# Reshaping a minibinder against an NTF2 family protein

The target was a nuclear transport factor 2 (NTF2) family protein from Herbiconiux. Its binding site combined helical surfaces with neighbouring loops, and the binder was a 90-residue miniprotein.

Target sequence: MSNLPLVERFWAANATGDVDTLKAVLAPDVEWTVVGRTVPIAKTYHGQDEFFGELIATLIASFTPGTVQMTVTGMFEDLERSTVVTQVHERAESITGATFDNDIVTVMTIADGRIVASAEYMDLLEVSRSIPTPE

Starting binder: MSEGAEETEKLKLNTEEGLEYFEPVIEKLAEIQYENLRKQGKSEEEAERFARNYLKLGRELFKDNPKNVATYIYIPKEEFEEIKREVRAR

Predicted complex (target, then binder):
């Protein structure tokens, strides 16, 4: 019972901005964590409303349309823990003038055919340069 | 003297100006999404799908979302000036 196809659907939908598929593969009460303590977006988003309305909205406002390039560079699974680890390279142009260039790892937990949790690890210095703090 | 990539303007979404111009701005940004993806070699079908998804998501996240923590959106200055002229001419 591999969870790789589900997580592959998530990343394919993410790469094309297919929000209907993203909502279908995420649990309604998904817990999405940007891991870290040093930037405002580094926190846990509770449920799809916070994930889309806070995290995704901030990211869309921060990057020039059509400049986001995302490549999955690896994916591994632990069947006993229902966990998929994905390695991603992402490059984008920020409205701050910085180039965001990051190697990202997500650790996703699957239950009942949906992603119920994700912990996202990345270089937060890149975040601080590319994603302005609202004031 | 550094000029960056292109002249840009931030449209604050929680202002009178932001409310007036949101729709034509998000539509223009979706066109920019399409154009940039075509320049990167994406097919017409792929670029159109991205642009449609971008427009749908932008409307869902910004227009009627009182919890929107992002208070601005980026638009190239020349595109925004044209939008302002078109809106004022209606």
């Amino acid at each position: 019972m591999s969870n790789l196809p589900l997580v592959e659907r998530f990343w394919a939908a993410n790469a094309t901005g297919d929000v209907d598929t993203l909502k279908a593969v995420l649990a309604p009460d998904v817990e999405w964590t940007v891991v870290g303590r040093t930037v405002p977006i580094a926190k846990t988003y509770h449920g799809q409303d916070e994930f889309f309305g806070e995290l995704i909205a901030t990211l869309i406002a921060s990057f020039t349309p059509g400049t986001v390039q995302m490549t999955v560079t690896g994916m591994f699974e632990d069947l006993e823990r229902s966990t998929v680890v994905t390695q991603v390279h992402e490059r984008a142009e920020s409205i701050t003038g910085a180039t965001f260039d990051n190697d990202i790892v997500t650790v996703m937990t699957i239950a009942d055919g949906r992603i119920v949790a994700s912990a996202e690890y990345m270089d937060l210095l890149e975040v601080s340069r590319s994603i302005p703090t609202p004031e | 003297m550094s000029e960056g990539a292109e002249e840009t303007e931030k449209l604050k979404l929680n202002t009178e100006e932001g409310l007036e111009y949101f729709e034509p701005v998000i539509e223009k940004l979706a066109e920019i999404q399409y154009e940039n993806l075509r320049k990167q070699g994406k097919s017409e079908e792929e670029a159109e799908r991205f642009a449609r998804n971008y427009l749908k998501l932008g409307r869902e996240l910004f227009k009627d979302n009182p919890k929107n923590v992002a208070t601005y959106i980026y638009i190239p200055k020349e595109e925004f000036e044209e939008i302002k002229r078109e809106v004022r001419a209606r």

At the start, the binder's first helix lay against the target loop at Pro65 and Gly66, while its second crossed target residues including Val19, Phe52, Ala57 and Ile60. Each design was made from, and compared with, the best one so far, called the working design. All structures and binding effects were computed, and only experiments could confirm them.

## 1. Q33R+E60Q

In the binder's first helix, Gln33 touched target Pro65 and hydrogen-bonded to the Gly66 backbone. In its second, Glu60 formed a salt bridge with target Lys23. The short version: likely worse binding. No reliable complex emerged, though losing the charge pair may have contributed. The starting binder remained the working design.

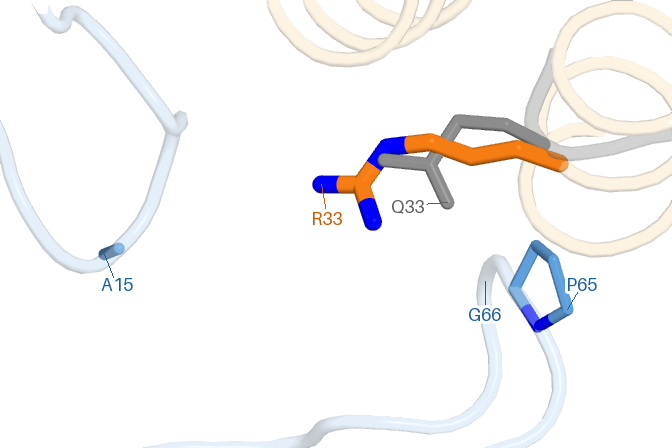
Q33R near target Ala15, Pro65 and Gly66, with the old side chain gray, the new one orange and target residues blue. Here and below, any dashes link polar atoms that lie close in one sampled model; only those that persist from model to model count as bonds in the text.

## 2. K10D+L29V

Binder Lys10, on the first strand, had no steady partner, while first-helix Leu29 rested on target Pro65. Bottom line: much poorer predicted binding. The binder's placement was uncertain, but valine's shorter reach and weaker helix preference were plausible costs.

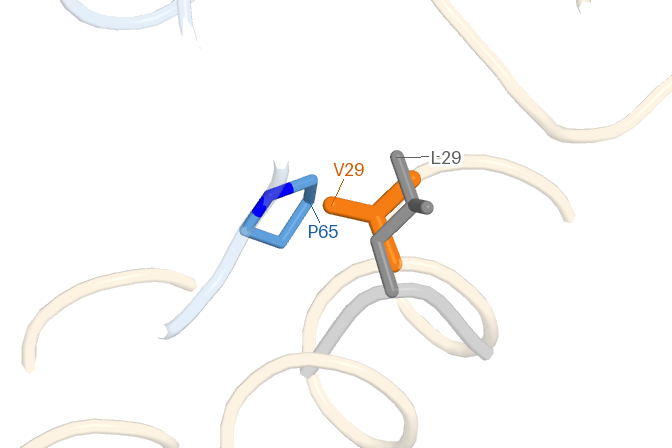
L29V beside target Pro65.

## 3. F50Y+L61W+Y74L

On the binder's second helix, Phe50 touched target Ala15 and Thr16, and Leu61 met target Phe52, Ile56 and Ala57. Its second-strand Tyr74 touched target Ile95. Summed up briefly, the prediction was far worse. Without a dependable complex, crowding by tryptophan was only one possible cause.

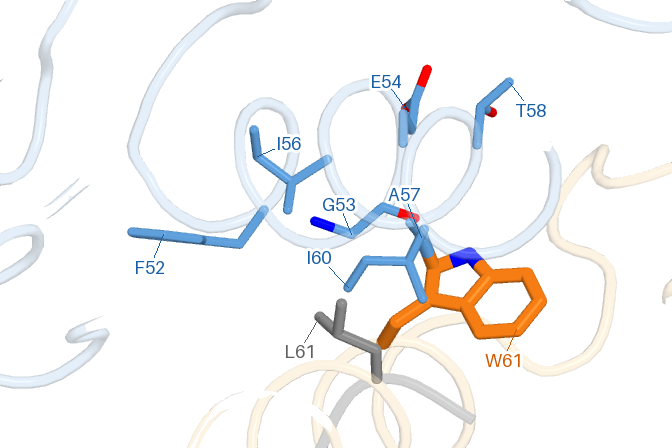
L61W among target Phe52, Ile56, Ala57 and Ile60.

## 4. Q33K+E60Y

These swaps replaced binder Gln33, beside target Pro65 and Gly66, and binder Glu60, paired with target Lys23. They rendered predicted binding far stronger, and this became the working design.

Lys33 lay against target Pro65 and Gly66, while Tyr60 covered target Val19, Lys23 and Phe52. Elsewhere, binder Phe62 reached target Ala61, and binder Asn65 hydrogen-bonded to the target's Asp49 backbone. Burying nonpolar surface under a ring may have outweighed the salt bridge, although neither swap was tested alone.

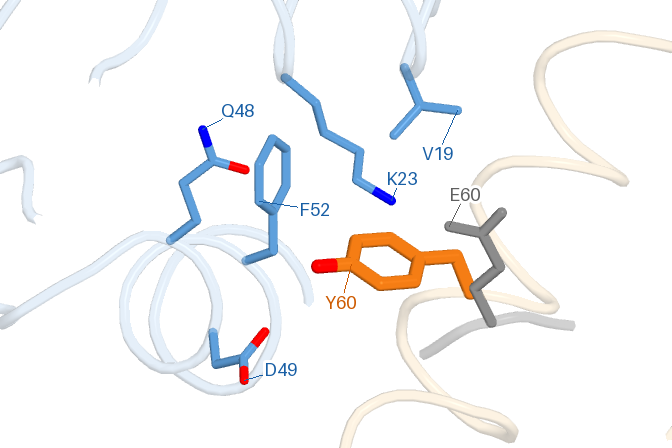
E60Y with target Val19, Lys23, Asp49 and Phe52.

## 5. L61F+K67R

Binder Leu61 sat against target Phe52, Ile56, Ala57 and Ile60, and the binder's loop residue Lys67 touched target Asp49 and Glu50. On this prediction, the pair would make binding much weaker. No trustworthy arrangement emerged. Since arginine preserved the charge, the rigid phenylalanine ring seemed the likelier problem.

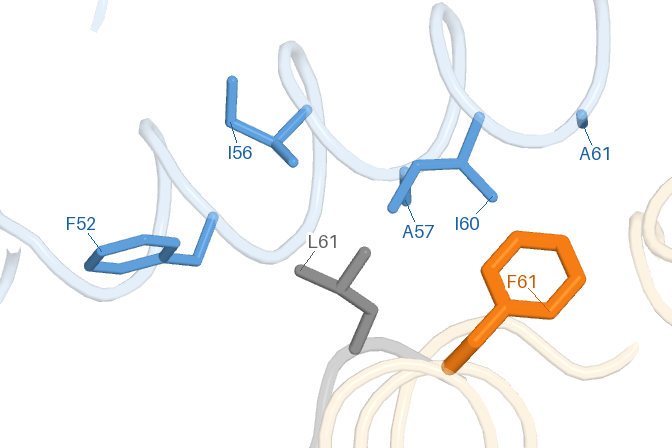
L61F facing target Phe52, Ile56, Ala57 and Ile60.

## 6. Y60W+K67L

Binder Tyr60 covered target Val19, Lys23 and Phe52, while Lys67 adjoined the target's acidic Asp49 and Glu50. In short, binding was likely far worse. The binder could not be placed reliably. Tryptophan may have been too large, or leucine poorly suited to acidic neighbours.

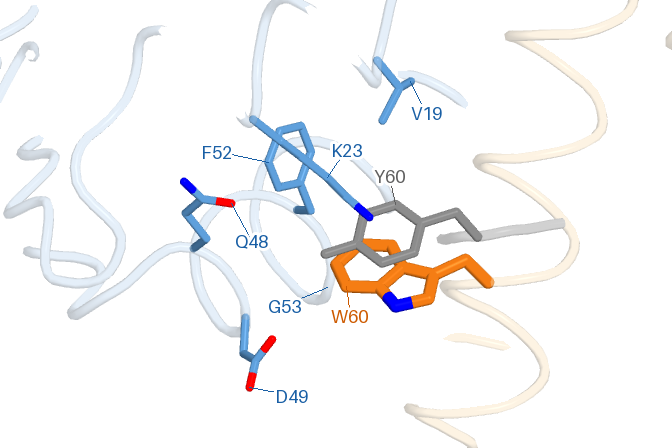
Y60W near target Val19, Lys23 and Phe52.

## 7. Q40L+L61R

The binder's first-helix Gln40 hydrogen-bonded to the target's Gly66 backbone, and its Leu61 occupied the nonpolar patch around target Ile56. The bottom line was much poorer predicted binding. The geometry was unresolved, but leucine's side chain cannot form that bond, and burying arginine's charge is usually costly.

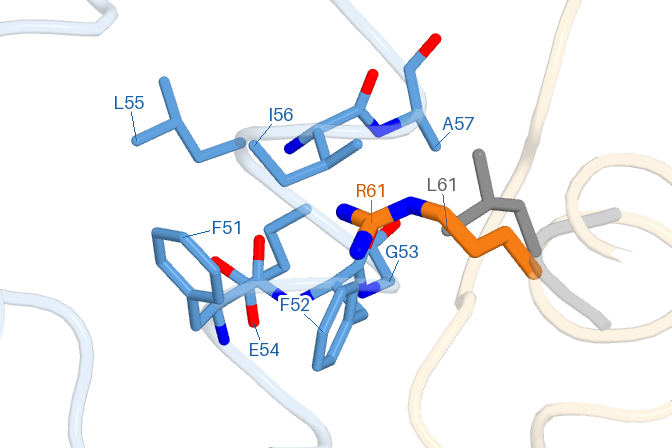
L61R overlaid on the working design's pose, near target Phe52, Ile56 and Ala57.

## 8. F50A+K67E

Binder Phe50 touched target Thr16, and binder Lys67 touched target Asp49 and Glu50. In a word, the prediction was neutral, and the working design stayed.

Ala50 made no lasting contact, and binder Phe62 left target Ala61. Glu67 kept both neighbours despite the like charge of target Glu50. Unless the swaps offset each other, neither the ring nor the positive charge seemed essential.

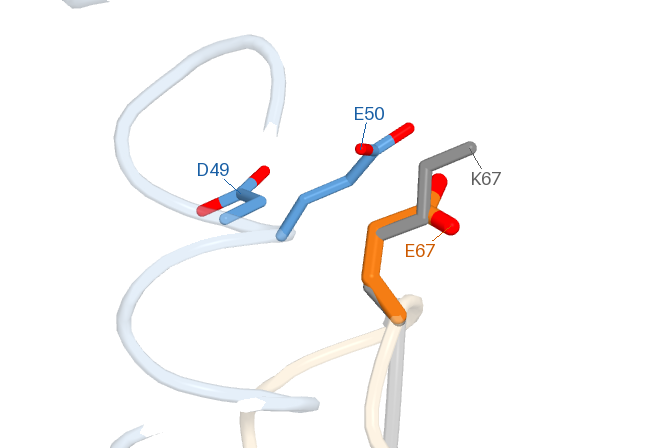
K67E beside target Asp49 and Glu50.

## 9. L29M+F50W+N65L

Binder Leu29 and Phe50 touched target Pro65 and Thr16, respectively. In the binder's loop, Asn65 bonded to the target's Asp49 backbone and touched Gly53. The swaps left the binder far less potent in the prediction.

Met29 and Trp50 kept those partners. Leu65 touched target Asp49 and Phe52 without the hydrogen bond, and binder Tyr54 and Leu61 both lost target Ile60. Although binder Tyr72 gained target Ala61, the missing bond may have loosened the central packing.

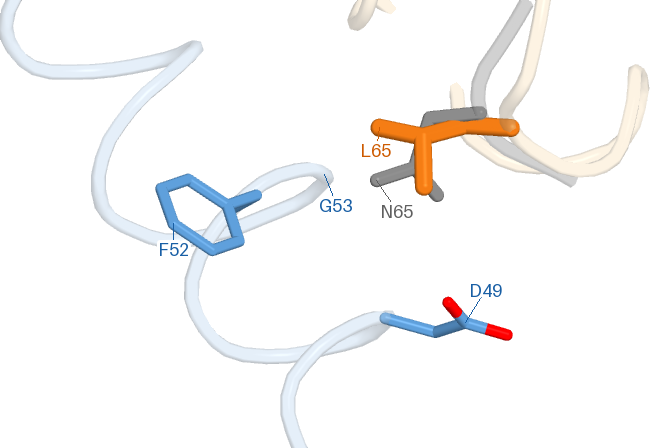
N65L with target Asp49, Phe52 and Gly53.

## 10. L29E+Q40M+Y72H

Binder Leu29 and Gln40 held the target's Pro65 and Gly66, while second-strand Tyr72 grazed target Ala61 and Glu135. As modelled, these swaps would weaken binding greatly. No credible complex formed. Placing a charge against proline and giving up a backbone hydrogen bond could both have hurt.

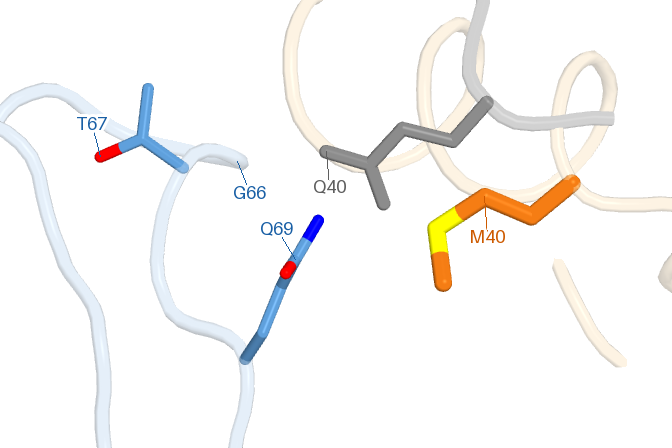
Q40M near target Gly66, Thr67 and Gln69.

## 11. F50I+N65M+P66G

Binder Phe50 met target Thr16, while binder Asn65 and Pro66 both engaged target Asp49. The short version: likely far worse binding.

Ile50 kept its partner, and Met65 touched target Asp49, Phe52 and Gly53 without hydrogen bonding. The new glycine had no steady contact, and binder Tyr60, Leu61 and Lys67 each lost some packing. This again suggested that Asn65 anchored the loop, though glycine's flexibility may also have mattered.

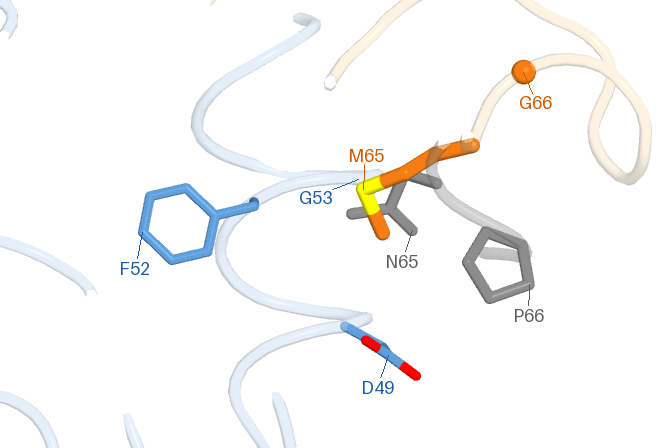
N65M+P66G beside target Asp49, Phe52 and Gly53.

## 12. F50H+L61A

Binder Phe50 rested on target Thr16, and binder Leu61 on target Phe52, Ile56, Ala57 and Ile60. Bottom line: improved predicted binding, and both swaps joined the working design.

His50 retained target Thr16, while the new alanine touched only target Ala57. Binder Leu57 took over target Phe52 and Ile56, and binder Tyr72 reached target Pro134. A smaller residue may have let its helical neighbour settle in, though histidine's share could not be separated.

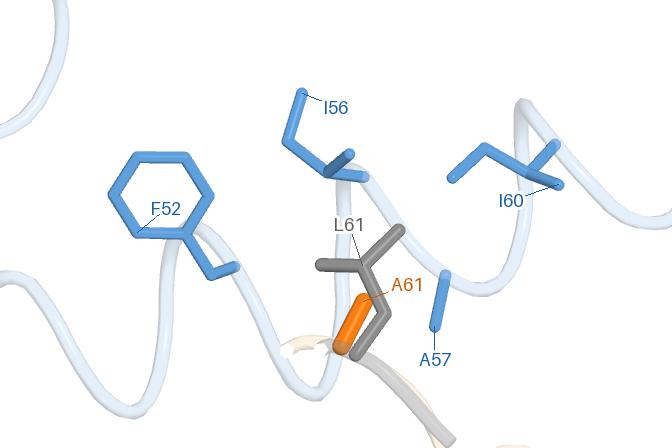
L61A facing target Phe52, Ile56, Ala57 and Ile60.

## 13. N53A+Y60E+A61Y

Along the binder's second helix, Asn53 bonded to the target's Thr16 backbone, Tyr60 covered target Val19, Lys23 and Phe52, and Ala61 met target Ala57. Put simply, the prediction was much worse. The bound arrangement was uncertain, but a lost hydrogen bond, lost aromatic cover and added bulk at 61 were all plausible causes.

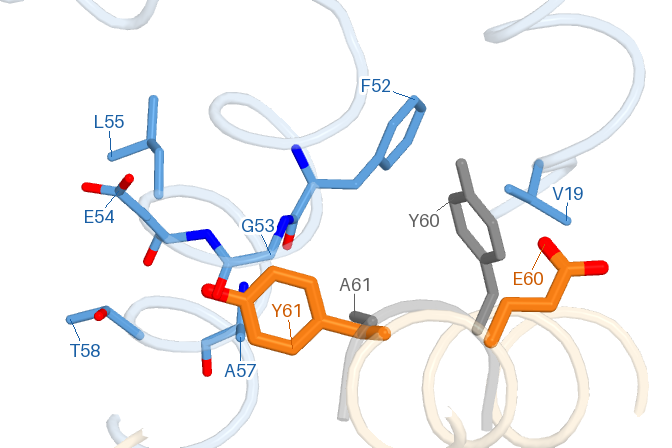
Y60E+A61Y overlaid on the working design's pose, near target Val19, Phe52 and Ala57.

## 14. L19K+K33S+F62W

In the binder's first helix, Leu19 had no steady partner and Lys33 touched target Pro65 and Gly66. Its second-helix Phe62 met target Ala57 and Ile60. The swaps rendered predicted binding stronger, and all three were carried forward.

Lys19 stayed out of steady contact, and Ser33 kept only target Pro65. Trp62 retained the old partners, added target Ala61 and hydrogen-bonded to the target's Ala57 backbone. Binder Tyr54 and Tyr72 lost target Ile60 and Pro134, respectively. Tryptophan's broad ring and NH donor offered a plausible explanation, but its effect was not isolated.

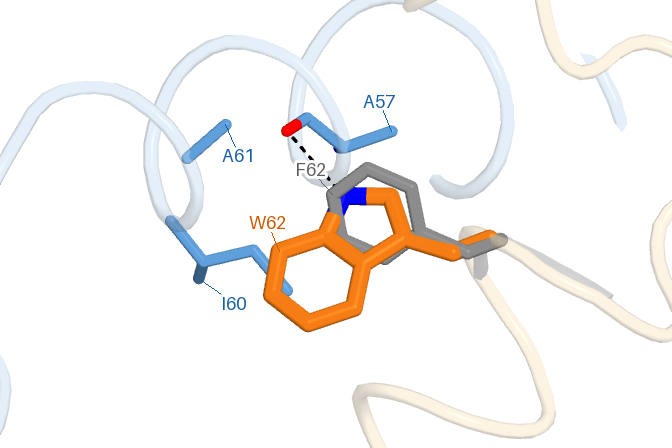
F62W with target Ala57, Ile60 and Ala61.

## 15. L29F+L37A

The binder's first-helix Leu29 and Leu37 lay against target Pro65 and Gly66, respectively. On this prediction, the swaps would make binding far weaker. Phe29 still met target Pro65, joined by binder Ile32, but Ala37 only brushed target Gly66. Extra bulk at one spot apparently could not replace leucine's fit along this loop.

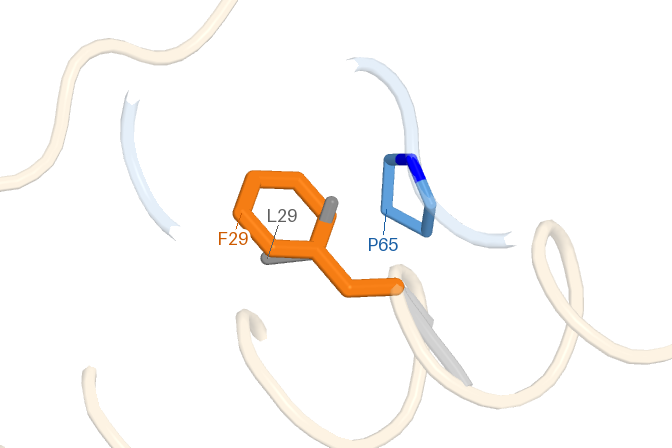
L29F beside target Pro65.

## 16. N53S+W62Y

Binder Asn53 and Trp62 hydrogen-bonded to the backbones of target Thr16 and Ala57, respectively. In short, binding was likely much worse.

Ser53 scarcely reached target Thr16 and Gly17. Tyr62 preserved its hydrogen bond but lost target Ala61, while binder Tyr54 regained target Ile60. Serine was probably too short, and the narrower ring may have added to the cost.

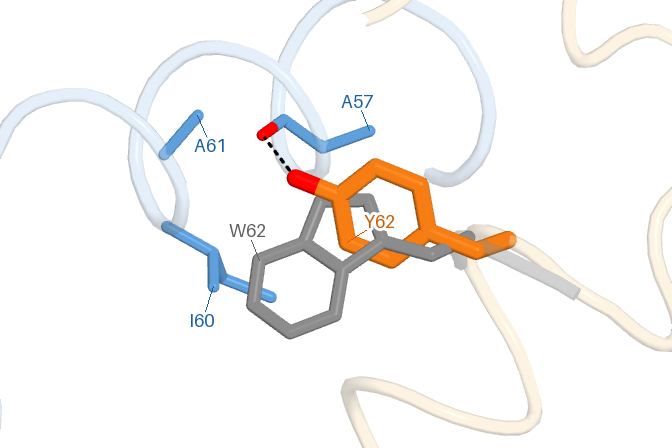
W62Y near target Ala57, Ile60 and Ala61.

## 17. L29K+L57V+A61D

Binder Leu29 touched target Pro65, binder Leu57 spanned target Val19, Phe52, Ile56 and Ile60, and binder Ala61 met target Ala57. The bottom line was far poorer predicted binding. No convincing placement emerged. Shortening the central leucine and putting charges against nonpolar surfaces were likely liabilities.

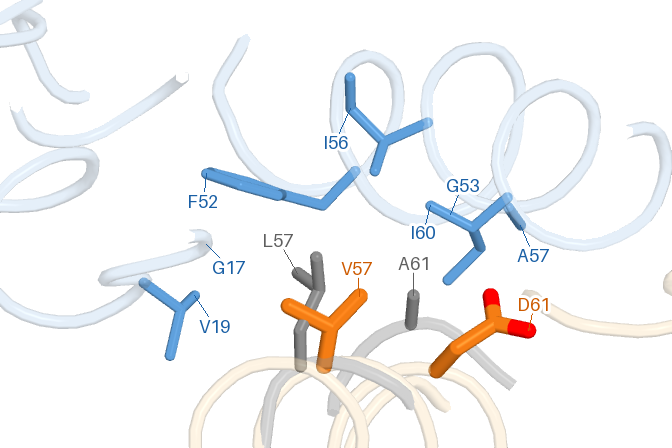
L57V+A61D overlaid on the working design's pose, near target Val19, Phe52, Ile56, Ala57 and Ile60.

## 18. I32A+N36L+K67E

In the binder's first helix, Ile32 skimmed target Thr64 and Pro65, and Asn36 bonded to that proline's backbone. Binder Lys67 adjoined target Asp49 and Glu50. In a word, the prediction was worse.

Ala32 made no steady contact, and Leu36 touched target Gly66 without the bond. Binder Leu29 and His50 lost their packing, and Gln40 its hydrogen bond. Glu67 sat near the like charges of target Glu50 and Glu54, but its tolerance in design 8 pointed more toward the helix swaps.

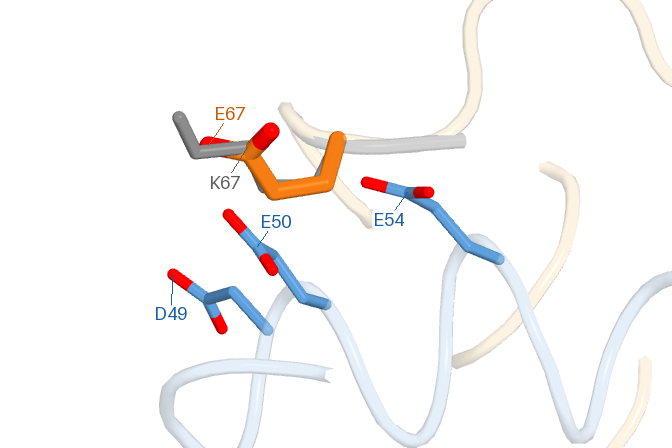
K67E with target Asp49, Glu50 and Glu54.

## What this target wants from a binder

Design 14 was the best overall, predicted to bind far better than the start and with a confidently modelled interface. It carried L19K+Q33S+F50H+E60Y+L61A+F62W.

Final binder: MSEGAEETEKLKLNTEEGKEYFEPVIEKLAEISYENLRKQGKSEEEAERHARNYLKLGRYAWKDNPKNVATYIYIPKEEFEEIKREVRAR

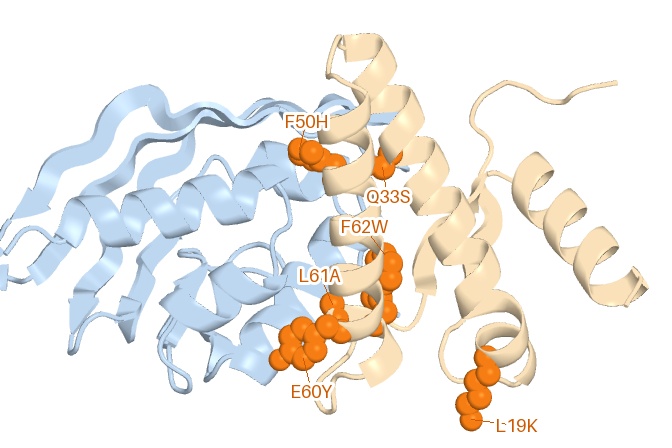
The final complex, with the target pale blue, the binder pale orange and side chains changed from the start as orange spheres.

The predictions favored a nonpolar centre on the binder's second helix: Leu57 against target Val19, Phe52, Ile56 and Ile60, with Tyr60 and Trp62 nearby and a small alanine at 61. Both rings combined packing with a hydrogen bond, to target Asp49 and the target's Ala57 backbone, respectively.

Around that centre, they favored amide side chains at binder positions 36, 40, 53 and 65, bonding to the target's backbone, and leucines at 29 and 37 against target Pro65 and Gly66. Binder positions 33, 50 and 67 accepted some variety.

Because swaps always came in groups, the warnings remained inferences. The predictions argued against aromatic or charged residues at binder position 61, replacing Leu29 or Tyr60, and trading the backbone-binding amides for shorter or nonpolar side chains.